The target is AP complex subunit sigma from teleost fish: MIKFLLMVNKQGQTRLSKYYEAVDLGKRAALEADVVRGCLARRKEECSFVEYKDYKLVYRQYAALFIVVGVTENENELSIYELVHNFVEVLDKYFSRVSELDIMFNLDKVHIILDEMILNGHIVETNKNRILAPLLALDKMTES

The starting design is a 63-residue minibinder: MRALVKKIIDDLGEKYGARYAPEAEDLFYEYVEAKGLEGLPESELRVIAEYYYLKLLPYKASN

The two are predicted to dock like this:
Amino acid sequence: MIKFLLMVNKQGQTRLSKYYEAVDLGKRAALEADVVRGCLARRKEECSFVEYKDYKLVYRQYAALFIVVGVTENENELSIYELVHNFVEVLDKYFSRVSELDIMFNLDKVHIILDEMILNGHIVETNKNRILAPLLALDKMTES
Amino acid sequence: MRALVKKIIDDLGEKYGARYAPEAEDLFYEYVEAKGLEGLPESELRVIAEYYYLKLLPYKASN
């Protein structure tokens, strides 16, 4: 089961956080700080799979952003690694090479994409065209 | 290109306030690289940079 997904920049600022289980706000702050510190301390070639408390963490860096997914012990880490890659490819397709500014000022659209891919902590869609179809339909309705 | 971006952002900092100028420089430089905008005239880069600089000010104030 996927417990959370974070997008964090190189300065340690969280650009997106999504939790699929209830986590107390104080515990969220501590969790994010620990995860960010781990991301910023990592070298480029280091292992993308890390244990943290009761979570398995999958880390991937894309340009100026780190994507971190926390999962349960019984989740397939390689499937999550592929999910993160697929998420970035969807973002790149929609934004024509995604940038940090795109995430910052289009967070609602990023959440629409995530919500097509992950439901209640489970991967429910991997097809890029199906993932983007609702968002592209909304864009057509506002074509001005 | 980094030097041109710095010049543009420095000018915007003088016009609108420099508090967030270092962050804006990093963000806009990455944007230019991601979107492949290195070939645009400086005047067009300034329009785009100003758009995002002005959006960044209230964003930082609320976050």
């Amino acid at each position: 089961m996927i417990k959370f997904l974070l997008m964090v920049n190189k300065q340690g600022q969280t650009r997106l956080s999504k939790y699929y289980e209830a986590v107390d706000l104080g515990k969220r702050a501590a969790l994010e700080a620990d995860v960010v510190r781990g991301c910023l301390a990592r070298r480029k070639e280091e292992c993308s799979f890390v244990e943290y408390k009761d979570y398995k963490l999958v880390y991937r860096q894309y340009a100026a952003l780190f994507i971190v997914v926390g999962v349960t012990e019984n989740e397939n880490e390689l499937s999550i690694y592929e999910l993160v890659h697929n998420f970035v490819e969807v973002l790149d397709k929609y934004f024509s090479r995604v940038s940090e500014l795109d995430i910052m000022f289009n967070l609602d659209k990023v959440h629409i994409i995530l919500d097509e891919m992950i439901l209640n902590g489970h991967i429910v869609e991997t097809n890029k065209n199906r993932i983007l179809a609702p968002l592209l339909a909304l864009d057509k309705m506002t074509e001005s | 290109m980094r030097a041109l971006v710095k010049k543009i952002i420095d000018d915007l900092g003088e016009k609108y306030g420099a508090r967030y100028a270092p962050e804006a420089e990093d963000l806009f430089y990455e944007y230019v690289e991601a979107k492949g905008l290195e070939g645009l005239p400086e005047s067009e880069l300034r329009v785009i940079a100003e758009y995002y600089y002005l959006k960044l000010l209230p964003y930082k104030a609320s976050n």

Every structure and binding effect here is a computer prediction, not a measurement, and may be mistaken.

## Mutant 1: positions 23, 34 and 55

The binder's glutamate 23 goes to asparagine, alanine 34 to valine and lysine 55 to tryptophan. Predicted affinity: much worse. In the starting design, Glu23 forms a salt bridge with the target's Arg15, Ala34 skims the target loop from Ser96 to Ser99, and Lys55 rests on the target's Phe105. Neutral asparagine cannot keep that salt bridge, but the mutant has no reliable pose to show which swap matters. The starting design remains the incumbent, the best so far.

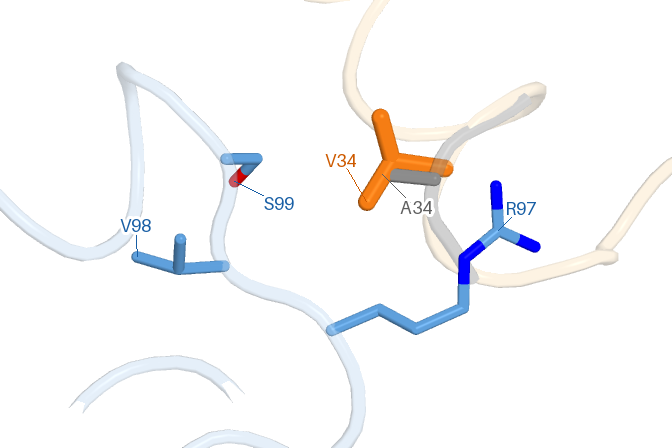
Alanine 34 to valine, with the old side chain gray, the new one orange, and the target's Arg97, Val98 and Ser99 blue. In every panel, a dashed line is a polar contact in that particular model; only those that persist from model to model count as bonds in the text.

## Mutant 2: positions 31 and 56

Bottom line on tyrosine 31 to tryptophan and leucine 56 to phenylalanine: poorer predicted binding. Tyr31 lies against the target's Leu101, while Leu56 just brushes its Met104 and Phe105. Both replacements are bulkier, so crowding is possible, though the pose is too uncertain to tell.

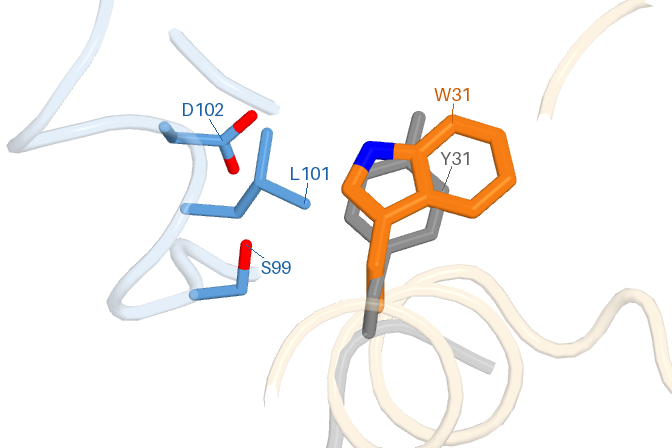
Tyrosine 31 to tryptophan near the target's Ser99, Leu101 and Asp102.

## Mutant 3: positions 27, 52 and 55

With leucine 27 to tryptophan, tyrosine 52 to arginine and lysine 55 to serine, the incumbent is expected to become a far weaker binder. Leu27 nestles among the target's Glu100, Leu101 and Met104, and Tyr52 and Lys55 both touch its Phe105. No dependable pose emerges. Adding bulk and charge while shortening a third side chain plausibly spoils this largely hydrophobic fit.

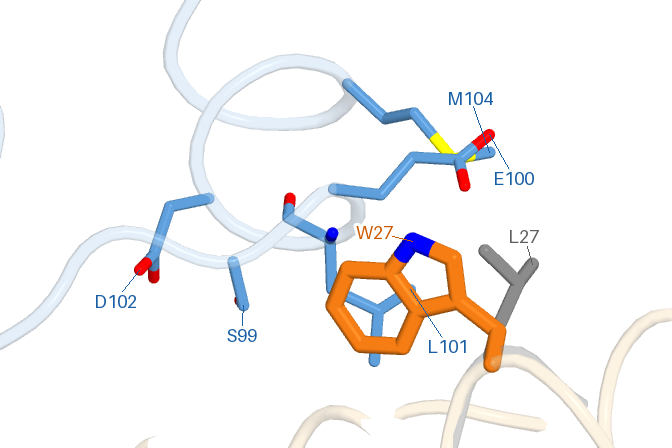
Leucine 27 to tryptophan, overlaid on the earlier pose, near the target's Glu100, Leu101 and Met104.

## Mutant 4: positions 24 and 55

On this prediction, alanine 24 to phenylalanine and lysine 55 to arginine would make binding stronger. Ala24 has no lasting contact, whereas Phe24 just reaches the target's Leu101. Arg55 keeps lysine's contact with the target's Phe105, and the binder's Leu56 now settles against that ring too. Fuller cover of the hydrophobic patch may explain the gain. Both swaps enter the incumbent.

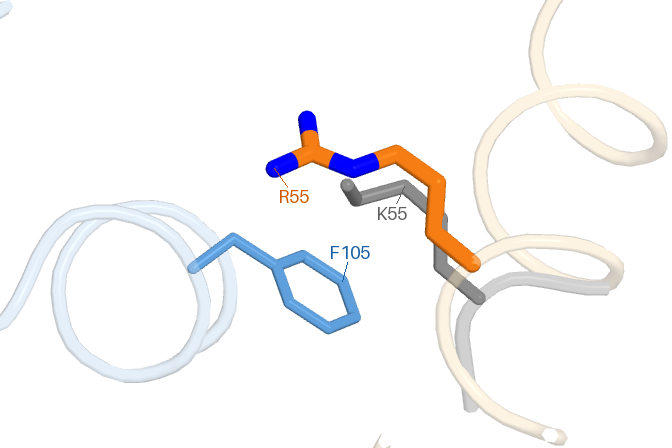
Lysine 55 to arginine beside the target's Phe105.

## Mutant 5: positions 27, 31 and 35

Next come leucine 27 to isoleucine, tyrosine 31 to tryptophan and lysine 35 to histidine. Modelled affinity: sharply down. The incumbent's Leu27 and Tyr31 share the target's Leu101. Its Lys35 hydrogen-bonds to the target backbone at Phe95 and Arg97 and pairs with the target's Asp102. Shorter, mostly neutral histidine is unlikely to do all that, although the mutant cannot be placed confidently.

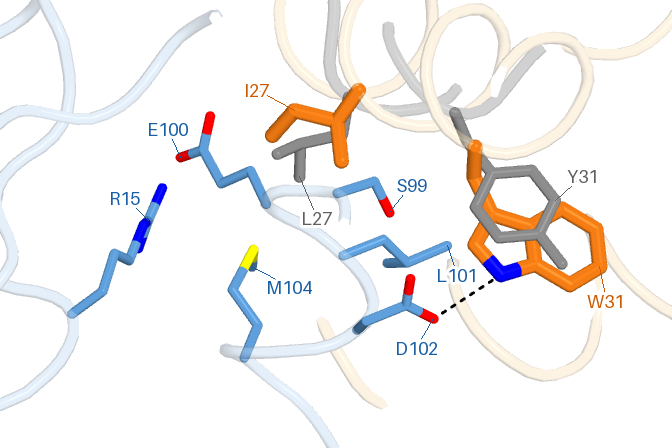
Leucine 27 to isoleucine and tyrosine 31 to tryptophan around the target's Glu100, Leu101 and Met104.

## Mutant 6: positions 23, 33 and 35

The verdict on glutamate 23 to arginine, glutamate 33 to glutamine and lysine 35 to arginine: much poorer predicted binding. Glu33 only grazes the target's Arg97. Arg23 would put a positive charge opposite the target's Arg15, and Arg35 may not fit where lysine's compact tip does. With no trustworthy pose, both ideas are guesses.

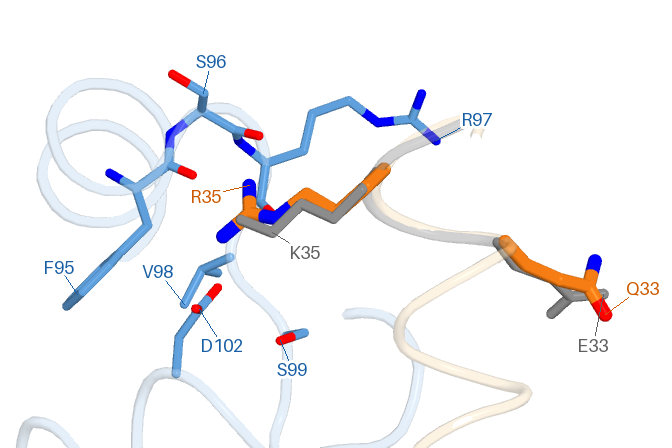
Lysine 35 to arginine and glutamate 33 to glutamine, overlaid on the earlier pose, near the target's Phe95, Arg97 and Asp102.

## Mutant 7: positions 35 and 55

A variant carrying lysine 35 to isoleucine and arginine 55 to isoleucine is predicted to bind far more weakly. Isoleucine offers neither the charge nor the side-chain hydrogen bonds of Lys35, and it has less reach than Arg55 toward the target's Phe105. The resulting pose is unreliable.

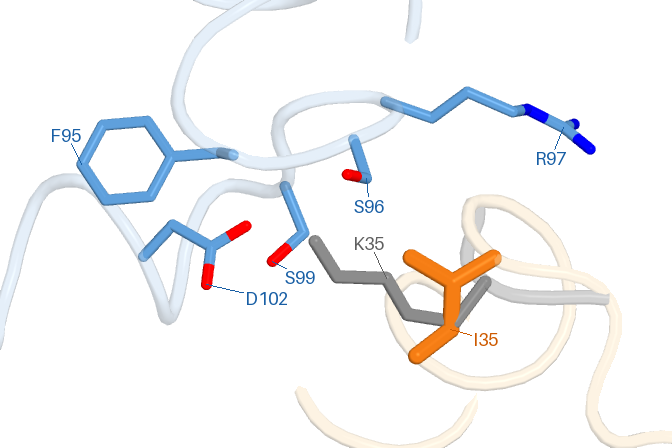
Lysine 35 to isoleucine, overlaid on the earlier pose, near the target's Phe95, Arg97 and Asp102.

## Mutant 8: positions 27, 30 and 31

By this calculation, leucine 27 to phenylalanine, glutamate 30 to proline and tyrosine 31 to aspartate would weaken binding greatly. Glu30 normally hydrogen-bonds to the backbone of the target's Glu100, and Leu27 and Tyr31 cover its Leu101. No credible pose appears. Proline may distort the binder's second helix, and aspartate is a poor partner for leucine.

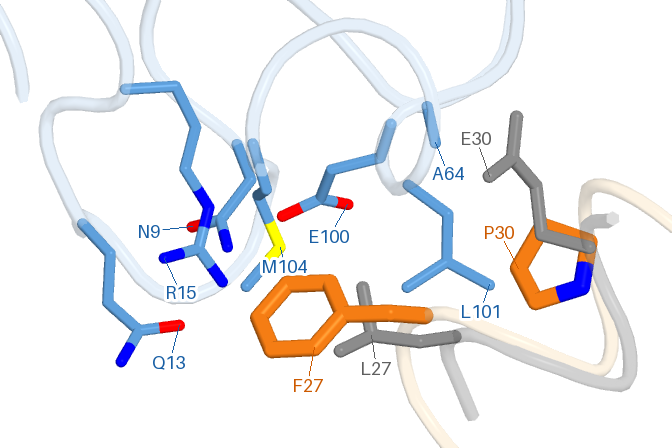
Leucine 27 to phenylalanine and glutamate 30 to proline, overlaid on the earlier pose, near the target's Ala64, Glu100, Leu101 and Met104.

## Mutant 9: positions 23 and 60

This one takes glutamate 23 to aspartate and lysine 60 to arginine. Computed affinity: much lower. Asp23 loses the salt bridge to the target's Arg15, and Arg60 loses lysine's faint touch on the target's Gln13. Aspartate has the same charge as glutamate but is one carbon shorter, which suggests that reach matters here.

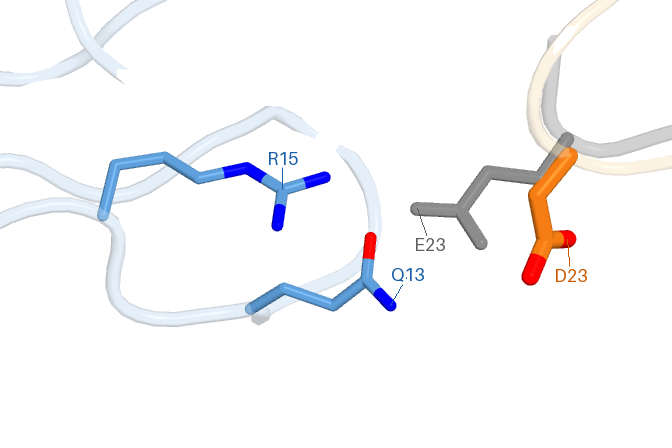
Glutamate 23 to aspartate near the target's Gln13 and Arg15.

## Mutant 10: positions 14, 47 and 56

Bottom line on glutamate 14 to alanine, valine 47 to glutamate and leucine 56 to phenylalanine: improved predicted binding. Positions 14 and 47 make no steady target contact before or after. Leu56 packs against the target's Phe105, while the broader Phe56 spans Met104 as well. That may help, and it hints that Trp31 was the trouble in mutant 2, though neither swap is tested alone. All three swaps carry forward.

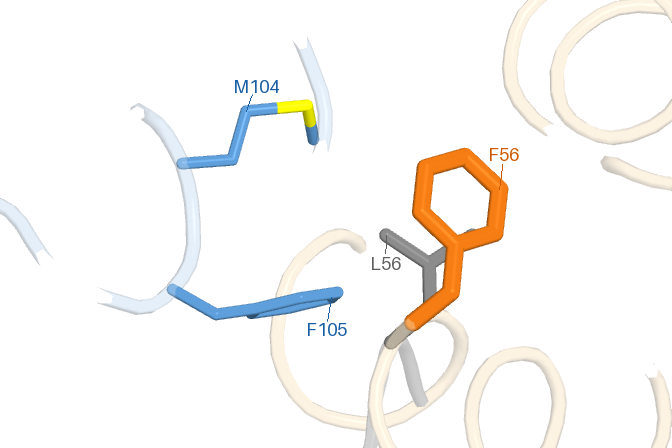
Leucine 56 to phenylalanine beside the target's Met104 and Phe105.

## Mutant 11: positions 35 and 59

Given lysine 35 to glutamine and tyrosine 59 to asparagine, the incumbent becomes a much weaker binder in the model. Glutamine cannot form Lys35's salt bridge with the target's Asp102, and asparagine lacks the ring that Tyr59 lays on the target's Met104 and Phe105. Either loss could explain why no convincing pose is found.

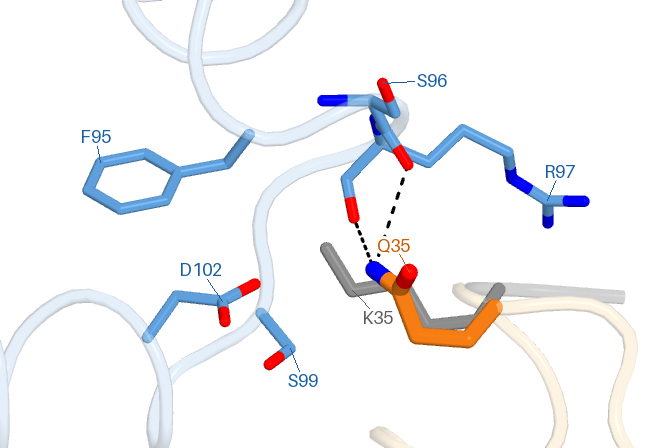
Lysine 35 to glutamine near the target's Phe95, Arg97 and Asp102.

## Mutant 12: positions 23 and 30

On this prediction, glutamate 23 to tyrosine and glutamate 30 to tyrosine would make binding far weaker. Tyr23 trades the salt bridge for hydrogen bonds to the target's Asn9, Gln13, Arg15 and Glu100. Tyr30 loses steady contact altogether, including the hydrogen bond to the target's Glu100 backbone. The new bonds apparently cannot repay those losses.

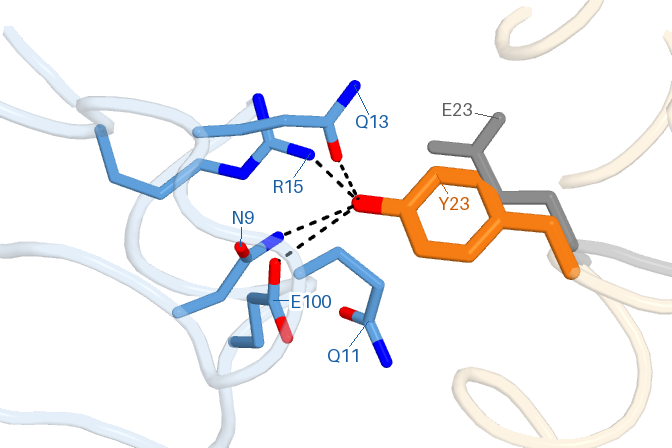
Glutamate 23 to tyrosine among the target's Asn9, Gln13, Arg15 and Glu100.

## Mutant 13: positions 31 and 34

Here tyrosine 31 goes to lysine and alanine 34 to glutamate. Expected affinity: far worse. Lys31 still touches the target's Leu101 and adds a salt bridge to its Asp102. Glu34 replaces a backbone hydrogen bond to the target's Arg97 with a salt bridge, and touches the target's Ser99. These contacts look favorable and do not explain the drop, though the cost of pulling charges out of water might.

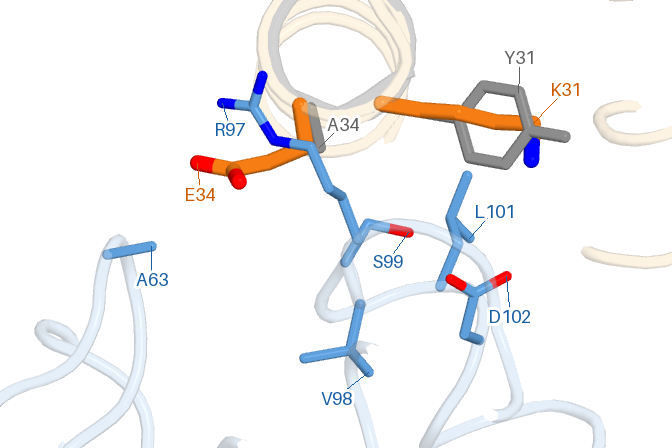
Alanine 34 to glutamate and tyrosine 31 to lysine near the target's Arg97, Ser99, Leu101 and Asp102.

## Mutant 14: positions 51 and 58

The upshot of tyrosine 51 to glutamate and proline 58 to arginine: better predicted binding. Neither position holds a target contact before or after. Nearby, the binder's Arg55 gains a hydrogen bond to the backbone of the target's Phe105, while its Tyr59 comes off that residue. The effect seems indirect, perhaps because removing proline lets the third helix settle differently. Both swaps join the incumbent.

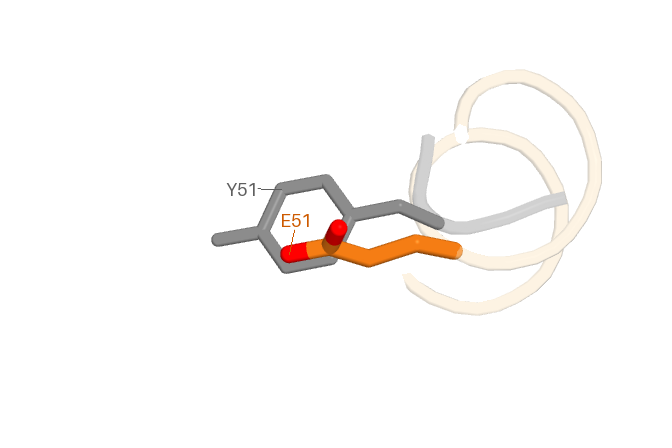
Tyrosine 51 to glutamate, with no target residue close enough to draw.

## Mutant 15: positions 27 and 30

With leucine 27 to valine and glutamate 30 to serine, the design is a far weaker predicted binder. Val27 keeps the target's Glu100 and Leu101 but misses its Met104. Ser30 gives up the target's Ser99 and the backbone hydrogen bond, merely grazing its Ala64. The binder's Phe24 also slips off the target's Leu101. Both replacements look too short.

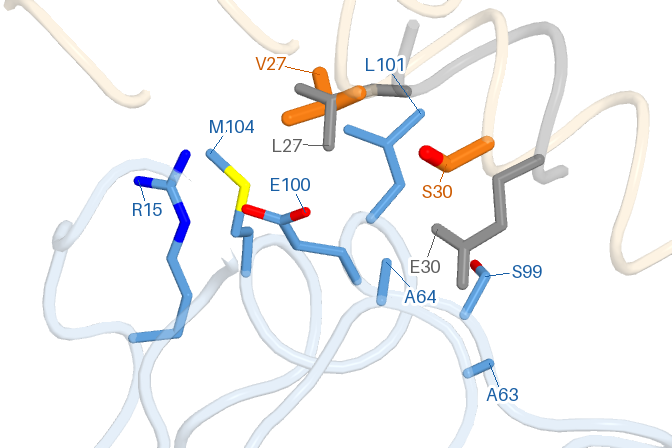
Leucine 27 to valine and glutamate 30 to serine near the target's Ala64, Ser99, Glu100, Leu101 and Met104.

## Mutant 16: positions 23, 30 and 55

As modelled, glutamate 23 to serine, glutamate 30 to methionine and arginine 55 to tyrosine would make binding much weaker. Ser23 no longer reaches the target's Arg15. Met30 leans on the target's Ala64 but drops the backbone hydrogen bond. Tyr55 stays against the target's Phe105 without arginine's hydrogen bond. The remaining packing seems a poor substitute for these polar links.

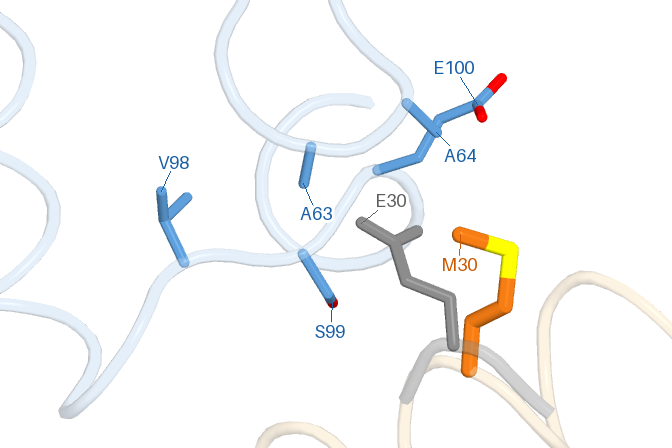
Glutamate 30 to methionine near the target's Ala64, Ser99 and Glu100.

## What the target wants

The best design is mutant 14, which includes the swaps from mutants 4 and 10. It has a confidently modelled interface and is predicted to bind far better than the start.

Its sequence: MRALVKKIIDDLGAKYGARYAPEFEDLFYEYVEAKGLEGLPESELREIAEEYYLRFLRYKASN

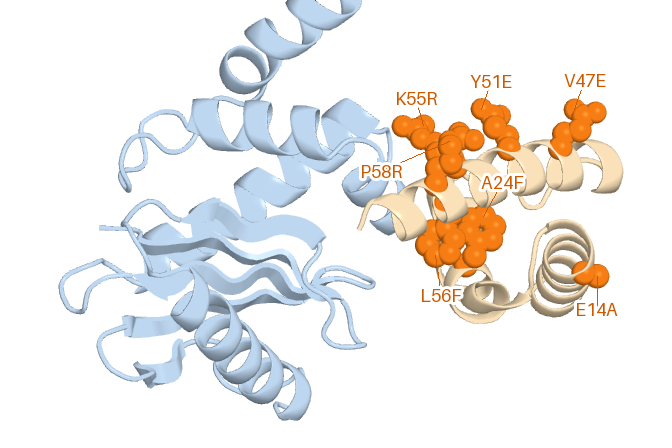
The final complex, with the target pale blue, the binder pale orange and the changed side chains as orange spheres.

The predictions favor hydrophobic cover for the target's Leu101, Met104 and Phe105. On the binder's second helix, Leu27 sits centrally, with Phe24 and Tyr31 also on the target's Leu101. On the third, Phe56 and Tyr59 cover the target's Met104, while Tyr52 and Arg55 meet its Phe105.

Around that patch, they favor long, charged binder side chains: Glu23 for the target's Arg15, Lys35 for its Asp102 and the neighboring backbone, and Arg55 for its Phe105 backbone. The binder's Glu30 also seems worth keeping for its backbone hydrogen bond, despite the like charge of the target's Glu100 nearby.

Swaps always come in groups, so single-position lessons are inferences. Still, every mutant that alters binder position 23, 27, 30, 31 or 35 is predicted to bind worse, even with conservative replacements or extra salt bridges. The predictions favor leaving those residues alone, avoiding shorter side chains at the main contacts, and exploring the edge of the patch and the positions just beyond it.